# Design review: a minibinder for a PKD domain-containing protein

The target was a PKD domain-containing protein from Intrasporangiaceae.

Target sequence: MAMVLAAFHDTDFARPTLDVQPRGNVTLVTLPTYFQTSWPQGGYQPGEIDQVDPARMAGFRVEIRPRVKSITYDYGDGSTSGATTSLGGPYPEGDITRTYTRAGDFTVRADVTYSGQFRVNGGQWIDIPGDVTIRGTPEDLTVKTAHARLVSH

Starting binder sequence: DYKKLLKEYEKKADTFSGKKPIAAIYELIQGLILMLSKNKEDEELSERAKKLSKKLVKLHKKNKSVKQPKMFDILEKGNFEITDDESN

Folding the sequences together gives this model.
């Protein structure tokens, strides 16, 4: 168990990115901004099996696979979604949204908490106690205002 | 390349316009944000933004019975501008 816990915490978990709508990462005060989590290439994706070097496991074949336990969306304005299992989505179906109340430049990200499972020599998958939280790749978001323009004469 | 992204917004808006008019409005607003935020001195872009805004206002008024984001209320005023200068 101790060797499995160490290997789990050393796992190169996939680091999520955050897709923003409006694309181009400029939005407006009072316009709902939509967020969607995605996993680009790199690291072990949810469900992807990591075969741990047998030399670390006293010659046993140990495999680890990550599982997404929760996601927390950080909107960069001091608020978050709280823990959720939602990957979000685009307008109008997406459920992960933020309507900003002030203009500014914000840094947004999705942070993922992974749990994991392991198996020895192709046996049954067993839950690993404990979790690992991976901060997602941050994205810049510019929030602007829109207001009526007076038309001269 | 923002010009490619703008063409994608306009294409999606055309696709939605008869079936999902509020989604079409959201696509057009994304295009308008992009145009108005890039080159404030370009009169051609400014005129294109005005034409898009008139299309948005027409579509918004035609679909008032459907729940819409609060930002869309600005569309009824016709012309509008986007600024990054505001108090936080």
């Amino acid at each position: 168990m101790a060797m499995v816990l160490a290997a789990f915490h050393d796992t190169d978990f996939a680091r999520p990115t955050l897709d923003v709508q409006p694309r181009g990462n400029v939005t407006l005060v009072t316009l709902p901004t939509y967020f969607q989590t995605s996993w680009p290439q790199g690291g072990y994706q949810p469900g992807e099996i990591d075969q741990v070097d047998p030399a670390r496991m006293a010659g046993f074949r140990v495999e680890i696979r990550p599982r997404v336990k929760s996601i927390t969306y950080d909107y960069g304005d001091g608020s978050t979604s709280g823990a959720t299992t939602s990957l979000g989505g685009p307008y109008p179906e997406g459920d992960i949204t933020r309507t900003y109340t002030r203009a500014g430049d914000f840094t947004v990200r999705a942070d993922v908490t992974y749990s994991g499972q392991f198996r020895v020599n192709g046996g049954q998958w067993i839950d690993i106690p404990g979790d690992v939280t991976i901060r997602g790749t941050p994205e810049d978001l510019t929030v602007k205002t829109a207001h009526a323009r007076l038309v001269s004469h | 390349d923002y010009k490619k992204l703008l063409k994608e917004y306009e294409k999606k808006a055309d696709t939605f316009s008869g079936k999902k008019p509020i989604a079409a409005i959201y696509e057009l607003i994304q295009g308008l944000i992009l145009m108005l935020s890039k080159n404030k001195e370009d009169e051609e872009l400014s005129e294109r933004a005005k034409k898009l805004s008139k299309k948005l206002v027409k579509l918004h008024k035609k679909n008032k019975s459907v729940k819409q984001p609060k930002m869309f209320d600005i569309l009824e005023k016709g012309n509008f501008e986007i600024t990054d200068d505001e108090s936080n």

Every structure and every effect on binding described here came from computation, not from experiment.

## The helical face and the paired strand

For the first mutant, p.Tyr9Lys/p.Ile33Leu, the prediction was weaker binding than for the starting design, which remained the baseline. Tyr9, in the binder's first helix, had hydrogen-bonded to the backbone of target Arg23, while Ile33, in the second, had packed against target Val26 and Leu28. The mutant could not be docked with confidence. Lysine may have been repelled by the arginine, or leucine may have fitted the hydrophobic patch less well, but the two effects could not be separated.

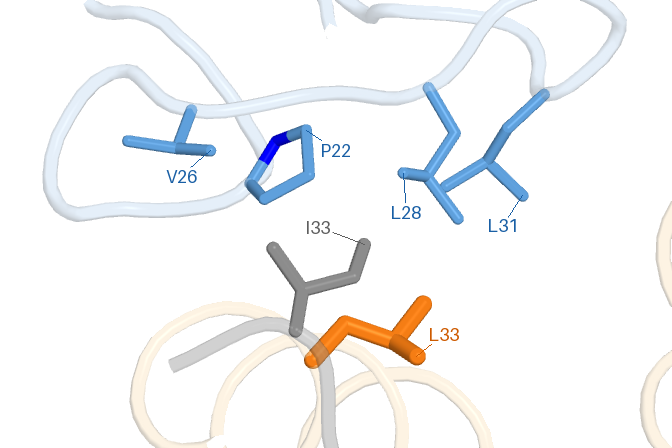
The p.Ile33Leu change near target Val26 and Leu28, with the old side chain in gray, the new one in orange and target residues in blue. Throughout, dashed lines are the polar contacts of just the one model drawn; only those that persist from model to model count as bonds in the text.

Predicted binding strength for p.Phe80Asn/p.Glu81Ser was lower than for the baseline, and the pair was dropped. Both positions lay in the binder's strand, where Phe80 had rested on target Ala146 and Glu81 had paired backbone to backbone with target His147. No reliable complex emerged. Serine retains the backbone groups needed for pairing, so lost hydrophobic cover or a less stable strand seemed the likelier cause.

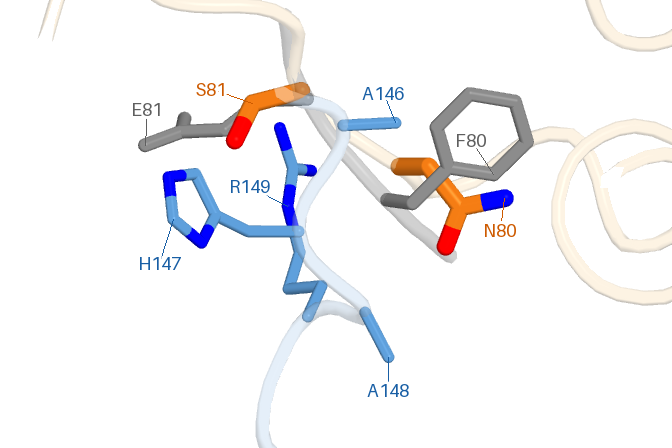
The p.Phe80Asn/p.Glu81Ser changes beside target Ala146, His147 and Arg149.

Carrying p.Thr83Tyr, the binder was expected to bind much like the baseline, which stayed in place. Farther along the same strand, tyrosine reproduced both the threonine's backbone pairing with target Thr145 and its packing on target His147. The main chain probably did most of the work here, leaving the larger ring little to add.

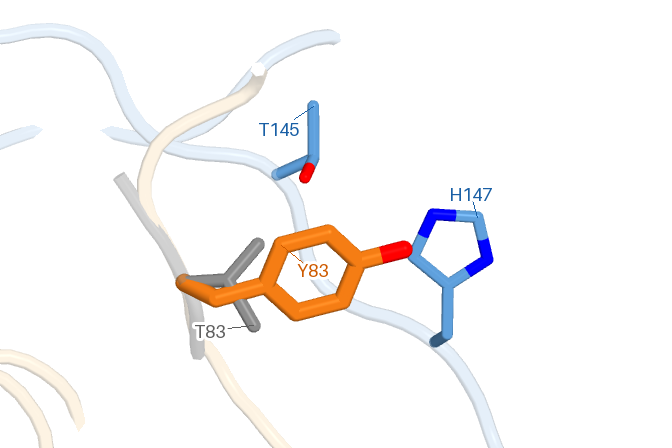
The p.Thr83Tyr change alongside target Thr145 and His147.

In the model, p.Phe72Glu/p.Glu81Ala seemed to diminish affinity, and it was set aside. Phe72, in the binder's fourth helix, had only grazed target Leu31, and Glu81 had paired with target His147. The mutant's placement was uncertain. A carboxylate is a poor neighbor for leucine, and alanine favors helices over strands, so either change could have contributed.

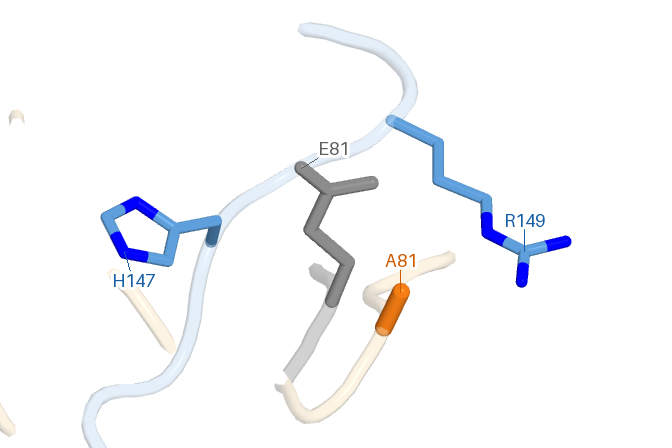
The p.Glu81Ala change near target His147 and Arg149.

## Around target Gln21 and Arg23

The model suggested that p.Glu8Arg/p.Tyr26Arg left affinity lower than before, so neither change was kept. Binder Glu8 had formed a salt bridge with target Arg23. Tyr26, in the second helix, had packed among target Gln21, Leu31, Tyr34 and Tyr91 while hydrogen-bonding to the backbones of Gln21 and Pro32. No dependable binding geometry was found for the mutant. Reversing a paired charge and replacing a well-packed ring with a flexible cation were both plausible causes.

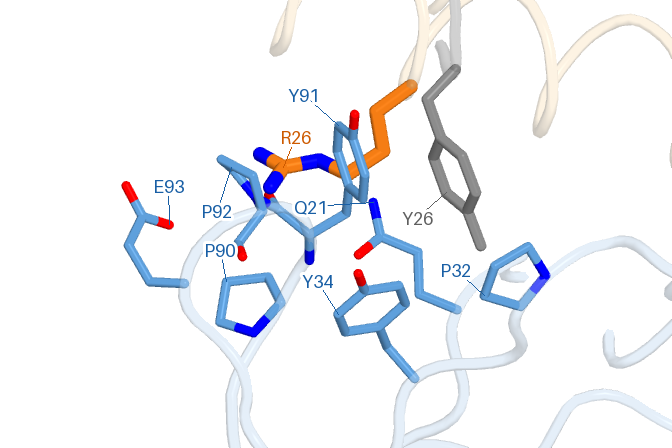
The p.Tyr26Arg change, laid onto the earlier design's pose, among target Gln21, Pro32, Tyr34 and Tyr91.

With p.Glu27Arg, predicted binding deteriorated, and the baseline kept its glutamate. This second-helix residue had made only marginal contact with target Gln21, yet the mutant had no convincing docked position. That faint contact did not explain the result, although extra positive charge may have been unwelcome in the region of target Arg23.

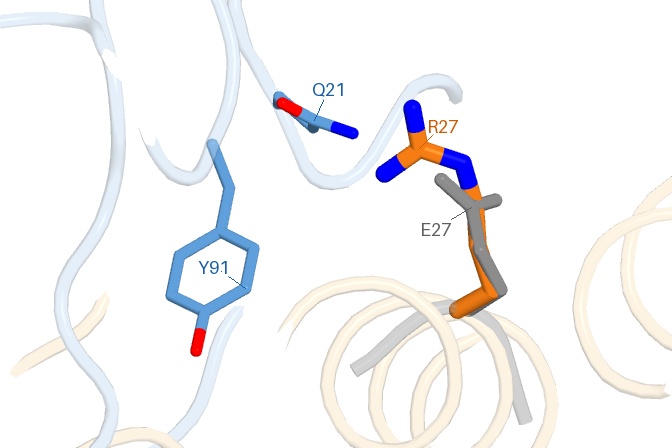
The p.Glu27Arg change, laid onto the earlier design's pose, near target Gln21 and Tyr91.

## Around target Leu31, Ala146 and Arg149

The call for p.Ile74Leu was no real shift in predicted binding, and it was not adopted. In the binder's fourth helix, leucine packed on target Ala146 as isoleucine had, while binder Glu27 picked up a hydrogen bond to target Gln21. The small alanine surface apparently accepted either aliphatic shape.

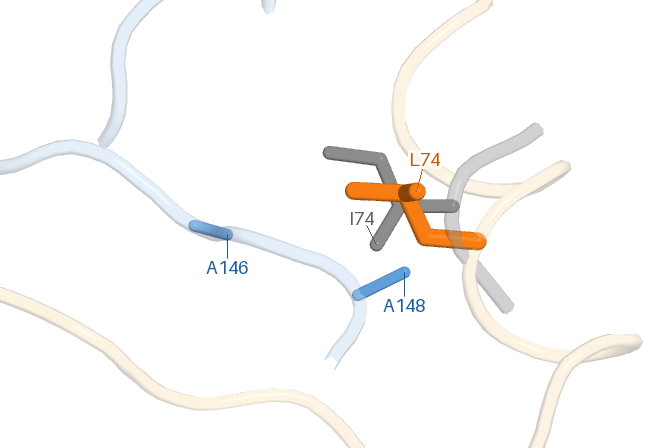
The p.Ile74Leu change opposite target Ala146 and Ala148.

Computed binding strength for p.Met71Tyr fell below that of the baseline, so methionine stayed. From the fourth helix, Met71 had lain against target Leu28, Thr30 and Leu31; with tyrosine, the model could not settle on a complex. A flexible, unbranched side chain can follow an uneven surface, whereas the rigid ring may have been too bulky.

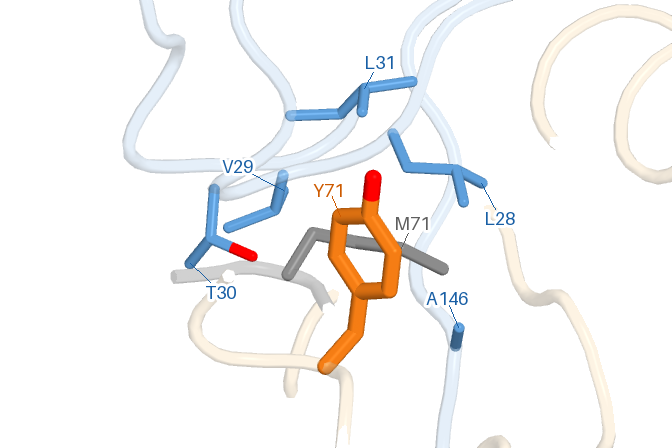
The p.Met71Tyr change, laid onto the earlier design's pose, against target Leu28, Thr30 and Leu31.

Carrying p.Lys70Gln/p.Phe80Gln, the binder was predicted to bind worse than the baseline, and both changes were discarded. Lys70, in the fourth helix, had no persistent target contact, whereas Phe80 had covered target Ala146. The mutant's orientation on the target was unresolved. As in the earlier asparagine mutant, a polar amide had replaced Phe80, which pointed toward a need for hydrophobic bulk, though neither mutant isolated that position.

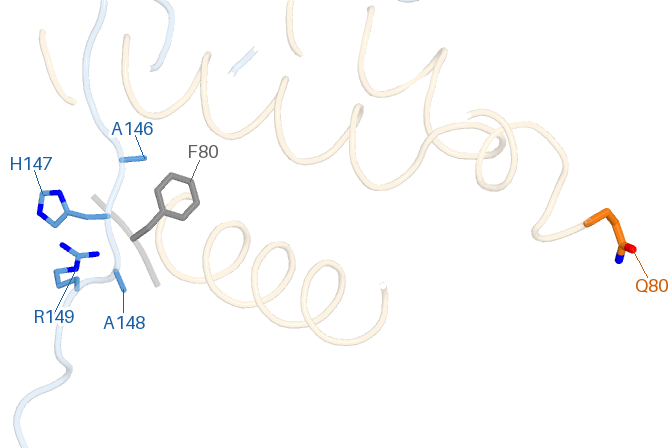
The p.Phe80Gln change, laid onto the earlier design's pose, near target Ala146 and Ala148.

The p.Asn79Ser change seemed to leave predicted affinity intact and was not carried forward. In the loop leading into the binder's strand, serine preserved the backbone pairing with target Arg149 and added a side-chain hydrogen bond to that residue's backbone. Such a bond may gain little when it merely replaces one to water.

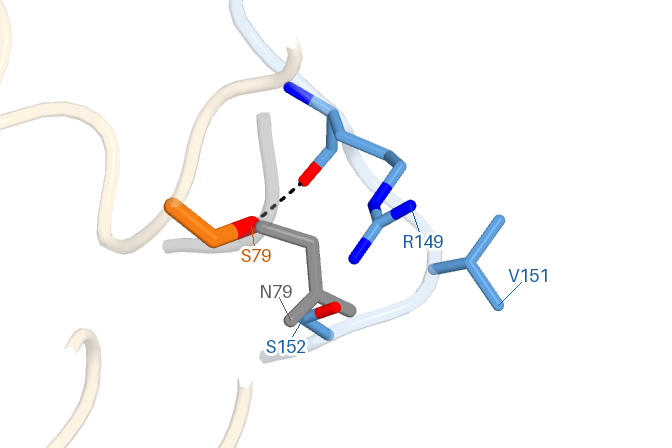
The p.Asn79Ser change beside target Arg149 and Val151.

The model put affinity for p.Pro69Tyr/p.Met71Gln about where it had been, and the baseline stood. Binder loop position 69 had no lasting target contact with either side chain. Gln71 packed on target Pro32 in place of the methionine's contacts with Leu28, Thr30 and Leu31. Elsewhere, the backbone of binder Ile22 hydrogen-bonded to target Tyr91 and binder Phe72 packed on Leu31, while binder Asn79 and Phe80 lost their holds on Arg149 and Ala146. Gains and losses seemed to cancel, and methionine was evidently replaceable in this context.

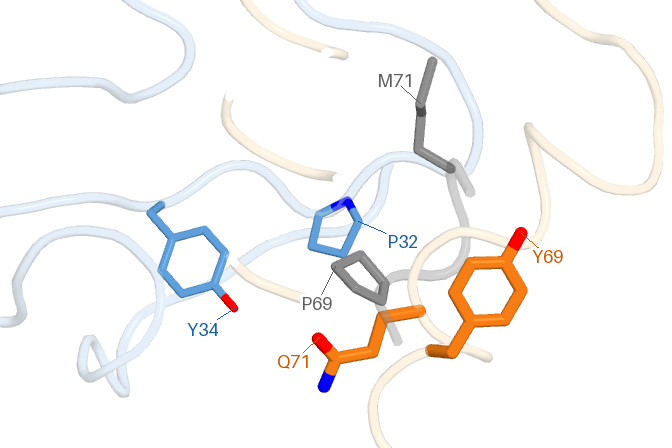
The p.Pro69Tyr/p.Met71Gln changes near target Pro32 and Tyr34, with the old binder laid onto the new pose.

For p.Phe72Gln, the takeaway was a decline in predicted binding, and phenylalanine was retained. The ring had scarcely reached target Leu31 in the baseline, but without it the binder could not be placed reliably. Together with the earlier glutamate mutant, this suggested that a hydrophobic residue here supported the fourth helix or its seating on the target.

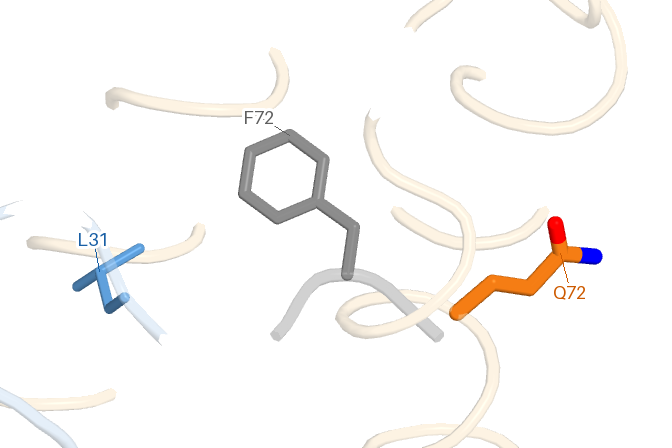
The p.Phe72Gln change, laid onto the earlier design's pose, next to target Leu31.

The call for p.Asn79Asp/p.Asp85Glu was a rise in predicted binding, and this mutant became the baseline. Binder Asp79 kept the backbone pairing with target Arg149, and also packed against it and formed a salt bridge. In the loop after the binder's strand, Asp85 had lacked a regular partner, whereas the backbone of Glu85 hydrogen-bonded to target Thr145. Charge pairing could explain why this mutant gained where neutral Ser79 had not, but the credit could not be assigned to either change alone.

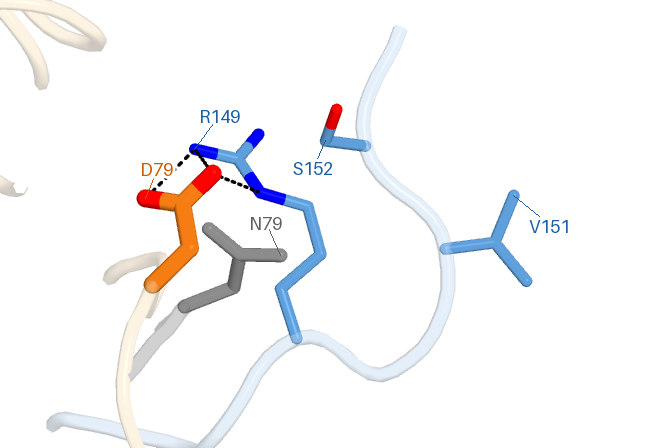
The p.Asn79Asp change beside target Arg149 and Val151.

## The helices and the target's Leu31 and Tyr91 region

Predicted binding strength for p.Ser53Ile was far higher than for the baseline, and the change was added to the previous two. Neither serine nor isoleucine at this third-helix position made sustained contact with the target. Elsewhere, binder Ile22 gained packing on target Tyr91 and Pro92, while binder Ala23 lost its contact with Tyr91. The salt bridge to target Arg23 passed from binder Glu8 to Glu27, and binder Tyr26 gave up its hydrogen bond to the Gln21 backbone. The effect was presumably indirect: isoleucine may have improved packing between the helices and so altered how they met the target.

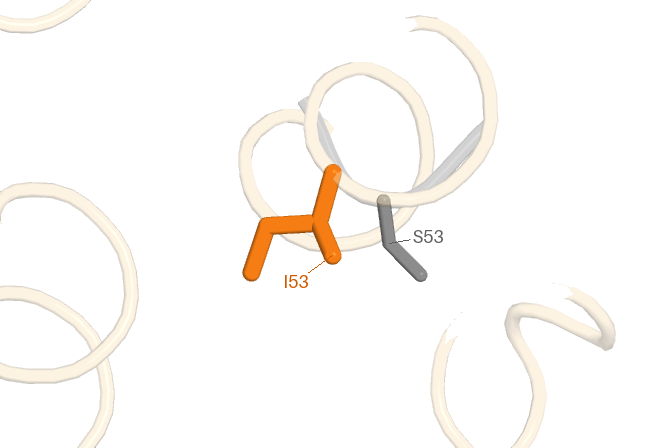
The p.Ser53Ile change, with no target residue close enough to be drawn.

Carrying p.Tyr26Pro/p.Glu86Gln, the binder was expected to bind far worse than the new baseline, and the pair was rejected. Binder Tyr26 had packed on target Leu31, Tyr34 and Tyr91 and hydrogen-bonded to the Pro32 backbone. Glu86, in the binder's tail, had rested against target Arg102 and Ala103. The mutant yielded no trustworthy complex. Proline removed the ring and could have disrupted the second helix, making it the stronger suspect, although the lost charge near Arg102 may also have mattered.

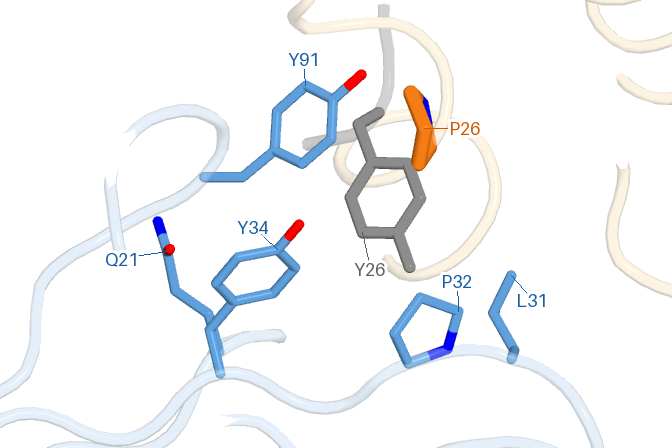
The p.Tyr26Pro change among target Leu31, Pro32, Tyr34 and Tyr91.

The p.Leu75Trp change seemed to diminish predicted affinity sharply, and it was not kept. Leu75, in the binder's fourth helix, had just brushed target Leu28, whereas tryptophan packed on both Leu28 and Leu31. Binder Asp79 also gained packing on target Arg149, and binder Thr83 gained a hydrogen bond to target Thr145. However, binder Tyr26, Pro69 and Met71 lost their packing on target Tyr34, Pro32 and Leu28, respectively. The large indole may have acted as a wedge, making its own contacts at its neighbors' expense.

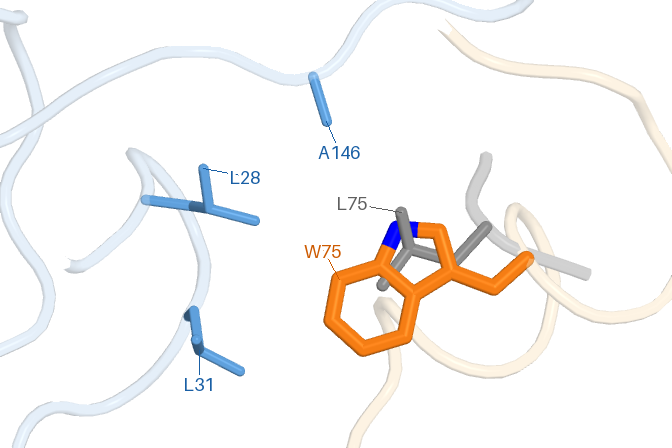
The p.Leu75Trp change near target Leu28, Leu31 and Ala146.

## The interface as a whole

The best design carried p.Ser53Ile/p.Asn79Asp/p.Asp85Glu. It was predicted to bind far better than the starting design, with a confidently modelled interface.

Its sequence was: DYKKLLKEYEKKADTFSGKKPIAAIYELIQGLILMLSKNKEDEELSERAKKLIKKLVKLHKKNKSVKQPKMFDILEKGDFEITDEESN

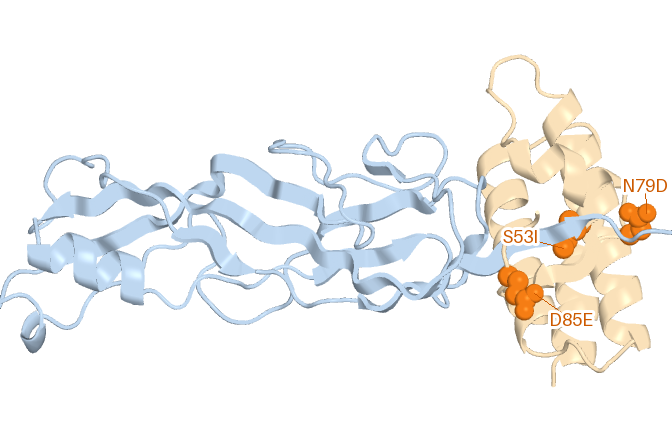
The whole final complex, with the target in pale blue, the binder in pale orange and side chains that differ from the start as orange spheres.

The predictions favored hydrophobic cover for the target surface formed by Val26, Leu28, Leu31, Tyr34 and Tyr91. Binder Ile22, Ile33, Leu34, Met71 and Phe72 supplied it, together with Tyr26, whose ring packed while its hydroxyl reached the Pro32 backbone. They also favored backbone pairing of binder positions 79, 81 and 83 with target Arg149, His147 and Thr145. Position 83 accepted threonine or tyrosine, and position 74 accepted isoleucine or leucine over target Ala146.

Acidic side chains suited the target's basic rim. In the best design, binder Glu27 paired with Arg23, Asp84 with Lys144, and Glu81, rather than Asp79, with Arg149. Behind the interface, isoleucine was strongly favored over serine at binder position 53.

The predictions argued against arginine at binder position 27, a polar residue at 72, and large rings at 71 or 75 as single changes. Less certainly, because the evidence came from paired changes, they also argued against replacing Tyr26, Phe80 or Glu81.